# Side-chain replacements in a minibinder against a Photobacterium glycosyltransferase

This site on a Photobacterium glycosyltransferase poses a problem of mixed chemistry: its helices expose aromatic and aliphatic side chains beside arginines and lysines, so a binder must cover nonpolar surface while accommodating positive charge. All structures and binding effects described here are computed predictions, not measurements.

Target sequence: MALLIGSLKDRAGSERVVVDSANYLSQFYDVYIFVCGDTRSKYIVDDSVDVISLTESIPNTKIGQLFWYVKYIRALRKKCKELDIELIISHWTKLSICLCFLNKNLITWAHEHQNDKLLPSWLIYLKRYVYPKLDYLTVLNKSEASISNELYNSNIGIIPGYVSEEFSHILCGEKKNQLLFIGRLVDENNHYCC

Starting binder, 92 residues: GFKKYAEIYGFDDDEVEFLKYIGKIVIKNFGNKSSELNMEQLEKIIKIIKEVAKKKGKDDEEQDELIFIGLYLFPEVKEKLKKKQKEKEEDN

Binder helix 4 supplies much of the starting interface, while residues from helices 1 and 2 and the intervening loop surround target F67. Each variant is made from, and compared with, the best design so far. Replacements always refer to the binder.

## Y9F+L71H

Consider Y9F+L71H, which is predicted to worsen binding greatly. Beforehand, binder Y9 hydrogen-bonds to target E56 and rests against F67, W68 and K71, while binder L71 touches target L126 and Y129. The variant cannot be placed reliably on the target. Losing the hydroxyl or putting a polar ring on a nonpolar patch could each be costly, and the starting design stays.

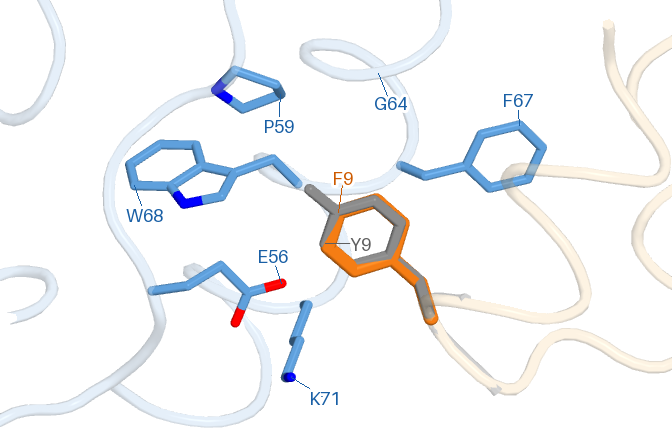
Y9F near target E56, F67, W68 and K71, with the old side chain gray, the new one orange and target residues blue. Throughout, dashed lines are the polar contacts of just the one model drawn; the description keeps to bonds found in a majority of the models.

## Y5L+F11I

When it comes to Y5L+F11I, predicted binding stays about where it was. In helix 1, binder L5 keeps target I63 and F67 but loses the tyrosine's contacts with T61 and G64, including a hydrogen bond. In the loop, binder I11 covers target F67 and V70 as phenylalanine does. Aliphatic groups apparently suffice here, but the pair is not carried forward.

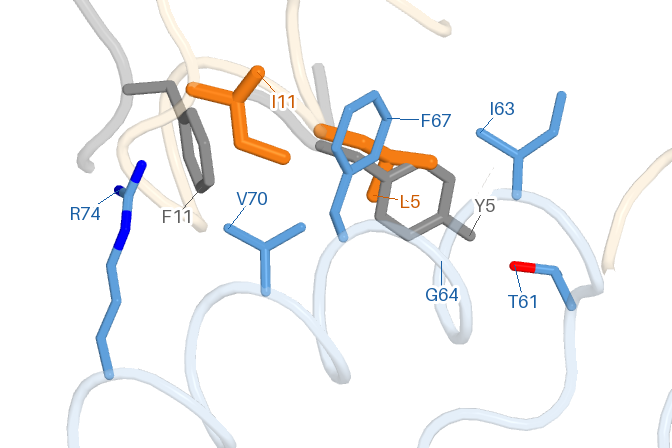
Y5L+F11I with target T61, I63, G64, F67 and V70.

## Y72V+P75V

Relative to the best design so far, Y72V+P75V gives a roughly equivalent binder in the prediction. In helix 4, binder Y72 contacts target K62, L66, Y69 and W122 and hydrogen-bonds to Q65, whereas valine reaches only L66. Binder V75 adds target L126 to the proline's contacts with W122 and Y125. The loss and gain may offset each other, and neither replacement is kept.

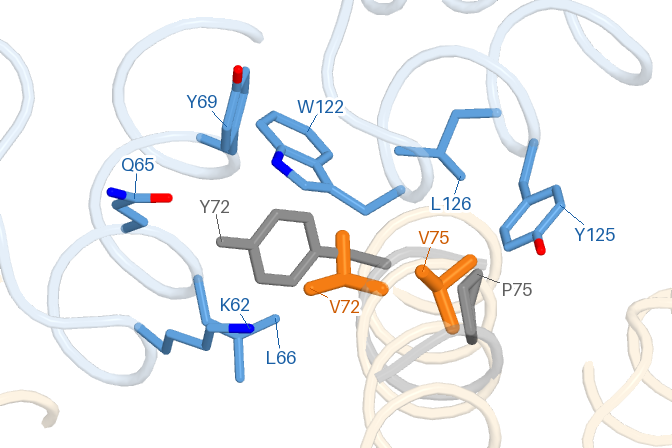
Y72V+P75V with target Q65, L66, Y69, W122, Y125 and L126.

## F11K+L71N

Modeling suggests that, upon F11K+L71N, the binder loses much of its affinity. Binder F11, against target F67 and V70, becomes charged, and binder L71, against target L126 and Y129, becomes a polar amide. No trustworthy arrangement of the complex emerges. Both new groups are costly to remove from water, a plausible cause, though their effects cannot be separated. The pair is dropped.

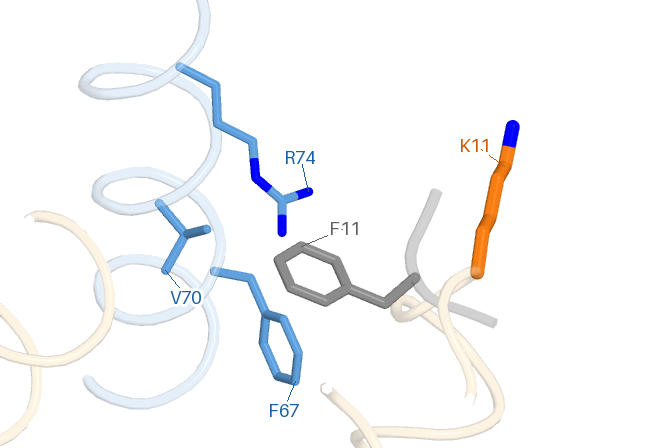
F11K, laid onto the earlier design's pose, with target F67, V70 and R74.

## F11H+E65Y

The binder bearing F11H+E65Y is expected to stick far less well than the best design so far. Histidine makes the loop facing target F67 and V70 more polar, and tyrosine removes the helix 4 carboxylate that pairs with target R74 and R77. The bulky ring may also fit poorly, but the bound geometry is too uncertain to tell. The starting design remains.

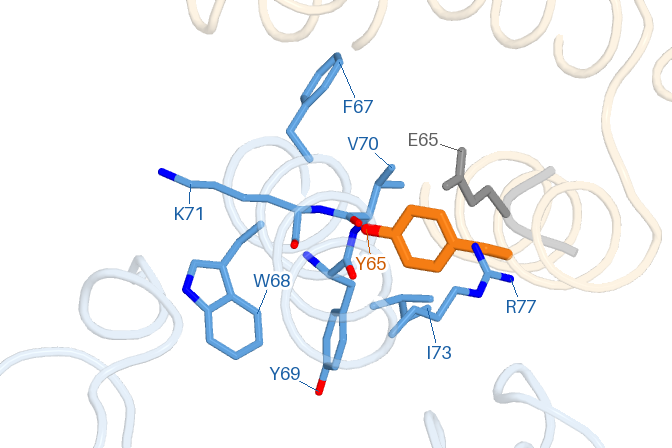
E65Y, laid onto the earlier design's pose, with target V70, I73 and R77.

## D64Q+Y72F

The D64Q+Y72F variant is a stronger predicted binder than the best design so far. Binder Q64 stays against target F101 but gives up the aspartate's salt bridge to R77. Binder F72 retains target K62, L66, Y69 and W122, and touches Q65 without a hydrogen bond. Less polar groups may be easier to bury beside these aromatic rings, although neither helix 4 replacement is tested alone. Both are carried forward.

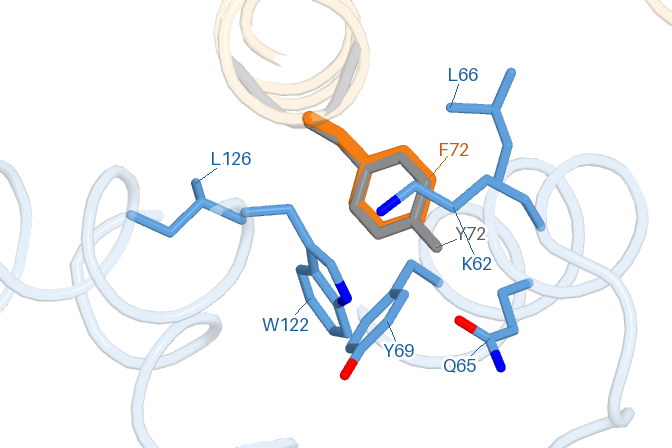
Y72F with target K62, Q65, L66, Y69 and W122.

## L42Y+Q64E

Consider L42Y+Q64E, which tends to worsen binding in the model. In helix 3, binder L42 only grazes target Y125, whereas tyrosine lies against it and hydrogen-bonds to its backbone. Binder E64 keeps target F101 and gains a hydrogen bond to Y129. Elsewhere, binder F2 gains target I63 and binder I67 loses target F101. Returning a charge to this aromatic patch may outweigh the new bonds, but the tyrosine could also be responsible. Neither is kept.

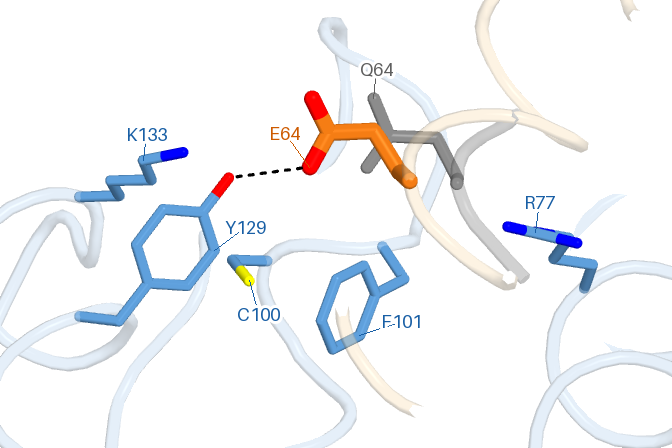
Q64E with target R77, F101 and Y129.

## E65Q+P75S

With E65Q+P75S, computed binding is essentially unchanged. Binder Q65 trades salt bridges to target R74 and R77 for a hydrogen bond to R74 and contact with V70. Binder E61 exchanges its backbone hydrogen bond with target R77 for a salt bridge, perhaps compensating. Binder S75 touches target W122 and Y125 just as proline does. The pair is not adopted.

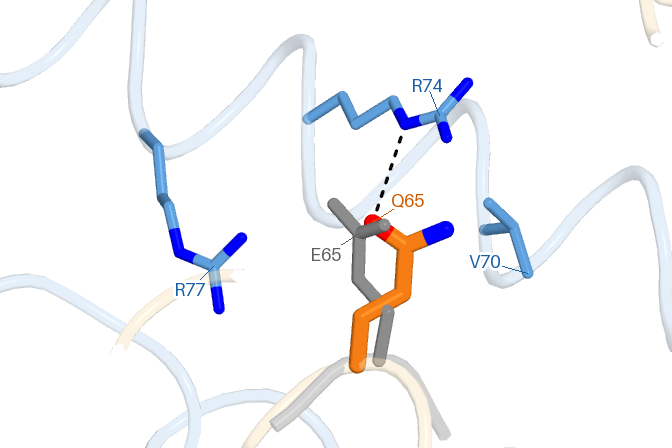
E65Q with target V70, R74 and R77.

## E61R+E76I

Relative to the best design so far, E61R+E76I makes a poorer predicted binder. In helix 4, binder R61 loses the backbone hydrogen bond with target R77 and brings a positive charge close to it, so repulsion is a likely contributor. Binder I76 preserves the glutamate's contact with target K62. Binder F2 again gains target I63, while binder I67 loses target F101. Both replacements are discarded.

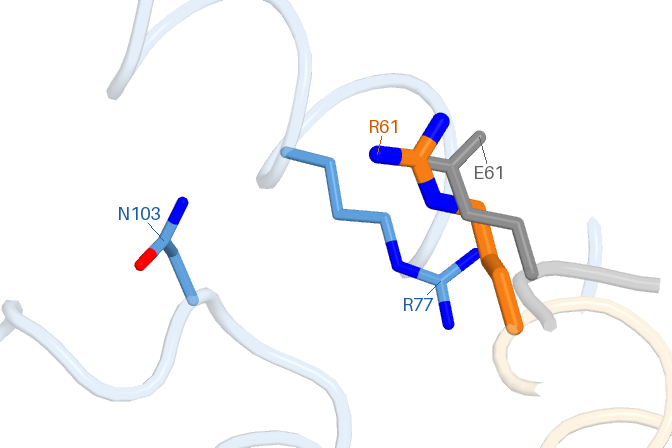
E61R with target R77 and N103.

## L71F

Modeling suggests that the binder loses affinity upon L71F. Binder L71 contacts both target L126 and Y129, but phenylalanine keeps only L126, and binder I67 parts from target F101. Hydrophobicity alone thus seems insufficient at this position, where a flat, rigid ring probably fits less well than a branched chain. Leucine stays.

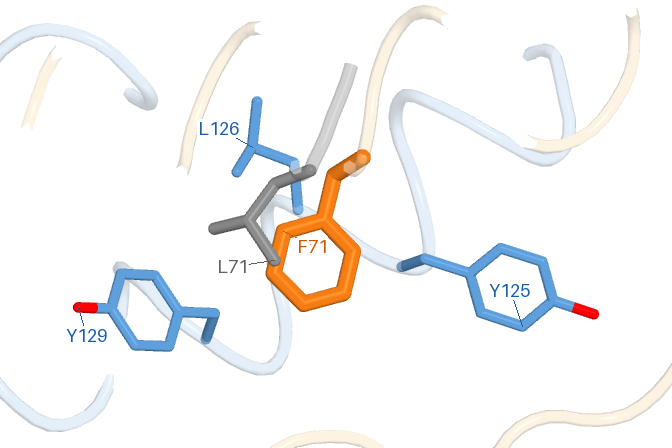
L71F with target Y125, L126 and Y129.

## E65D

The binder bearing E65D is predicted to stick better than the best design so far. Binder D65 keeps the salt bridges to target R74 and R77 without the glutamate's additional packing against them, and binder L71 gains target F101. The shorter acid may hold the same charge pairs with less flexibility to lose, or let helix 4 settle more favorably. E65D is carried forward.

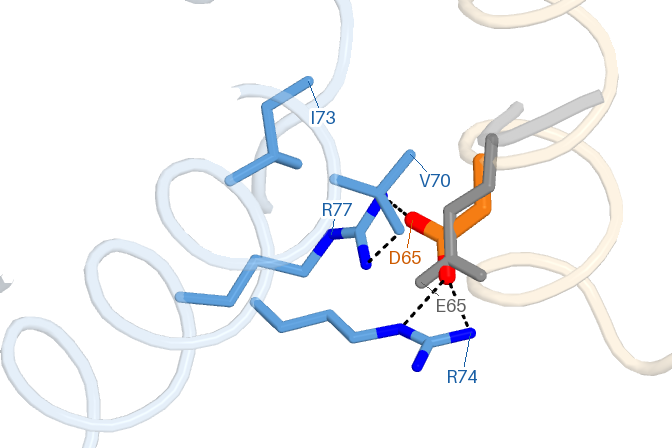
E65D with target V70, I73, R74 and R77.

## E61D+E76L

The E61D+E76L variant is computed to bind more strongly than the best design so far. At binder position 61, a backbone hydrogen bond with target R77 and a salt bridge to K81 give way to a salt bridge with R77 and a hydrogen bond to N103. Binder L76 still touches target K62, and may suit the hydrocarbon part of that lysine. Either replacement could supply the gain, and both are kept.

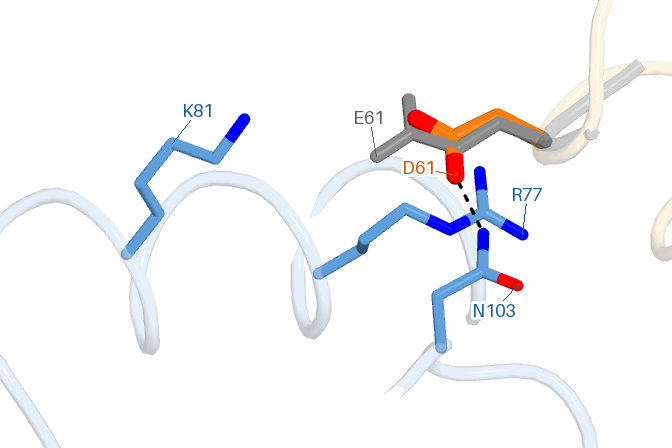
E61D with target R77, K81 and N103.

## L19V+P75F

Consider L19V+P75F, which is predicted to improve binding. In helix 2, binder V19 maintains the leucine's contact with target F67. Binder F75 extends beyond target W122 and Y125 to L126. Binder Y9 gains target G64, and binder L37 gains target S121 and a backbone hydrogen bond with Y125, although binder F72 loses target W122.

Valine at binder position 75 also reaches target L126, with no net benefit in its own pairing, so the larger aromatic surface, the surrounding adjustments or V19 may matter more than that contact. Both replacements are carried forward.

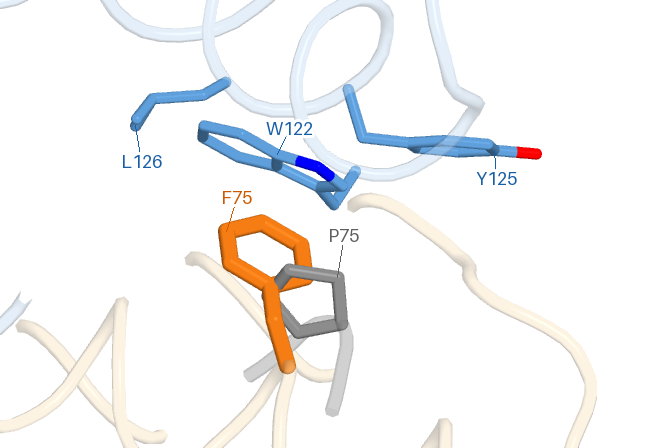
P75F with target W122, Y125 and L126.

## D61Q

When it comes to D61Q, modeled binding stays about level. Binder Q61 remains against target R77, losing the salt bridge but forming a hydrogen bond to N103, which the aspartate no longer makes in the current design. Binder D65 loses target V70, and binder L71 loses target F101. A neutral hydrogen-bonding group can apparently stand in for the acid, but aspartate is retained.

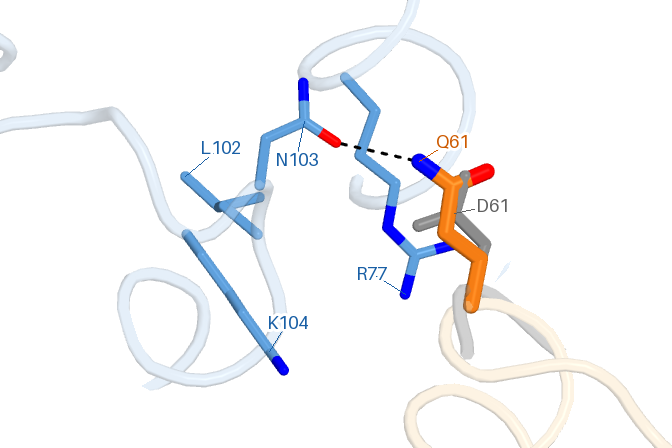
D61Q with target R77, L102 and N103.

## D61S+L73D

Relative to the best design so far, D61S+L73D is expected to make a poorer binder. Binder S61 swaps the salt bridge with target R77 for a backbone hydrogen bond. Further along helix 4, binder D73 scarcely reaches target L66, which the leucine covers. Binder L37 loses target S121 and its hydrogen bond with Y125, and binder M39 loses target R128, while binder F72, L76 and E79 gain target W122. A carboxylate facing leucine is a plausible liability, though serine may contribute. Neither is kept.

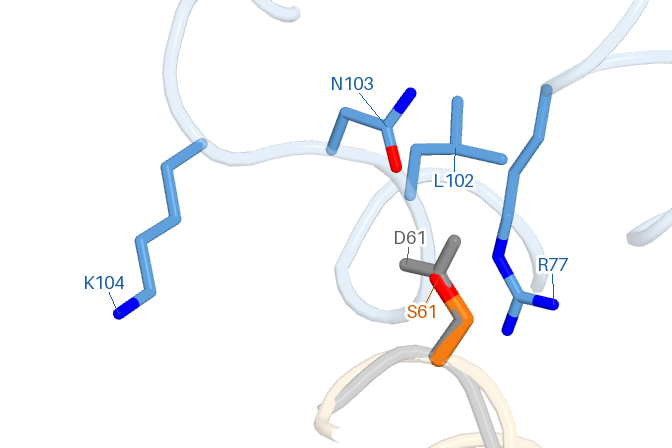
D61S with target R77, L102 and N103.

## L19V+E61D+D64Q+E65D+Y72F+P75F+E76L

The best design overall combines these replacements and is predicted to bind far better than the start, with a confidently modeled interface.

Final sequence: GFKKYAEIYGFDDDEVEFVKYIGKIVIKNFGNKSSELNMEQLEKIIKIIKEVAKKKGKDDDEQQDLIFIGLFLFFLVKEKLKKKQKEKEEDN

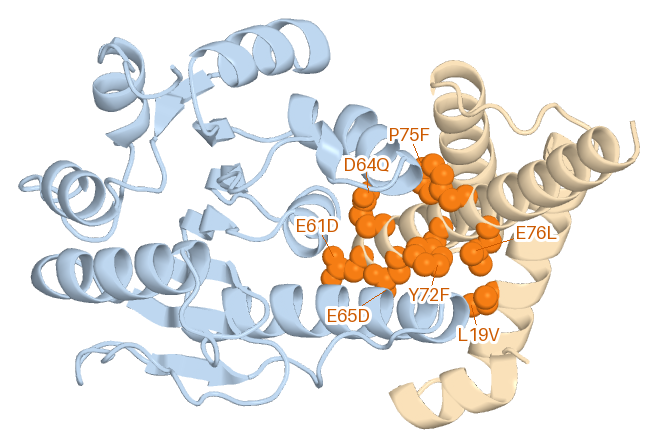
The whole final complex, with the target pale blue, the binder pale orange and side chains that differ from the start as orange spheres.

The predictions favor a largely nonpolar face on binder helix 4. Binder I67, F68, I69, L71, F72, L73 and F75 cover the surface formed by target L66, Y69, V70, F101, W122, Y125 and Y129, while binder F2, Y5, Y9, F11 and V19 enclose target F67. Binder position 71 prefers leucine to phenylalanine. Support for phenylalanine at 72 and 75, neutral glutamine at 64, leucine at 76 and a hydrophobic residue at 11 comes only from paired replacements.

Opposite target R74 and R77, the predictions favor a short acid at binder position 65, with aspartate or glutamine at 61. They argue against positive charge at binder position 61, a bulky ring at 65, and polar or charged groups at 11, 71 and 73, although each of these is seen only alongside another replacement.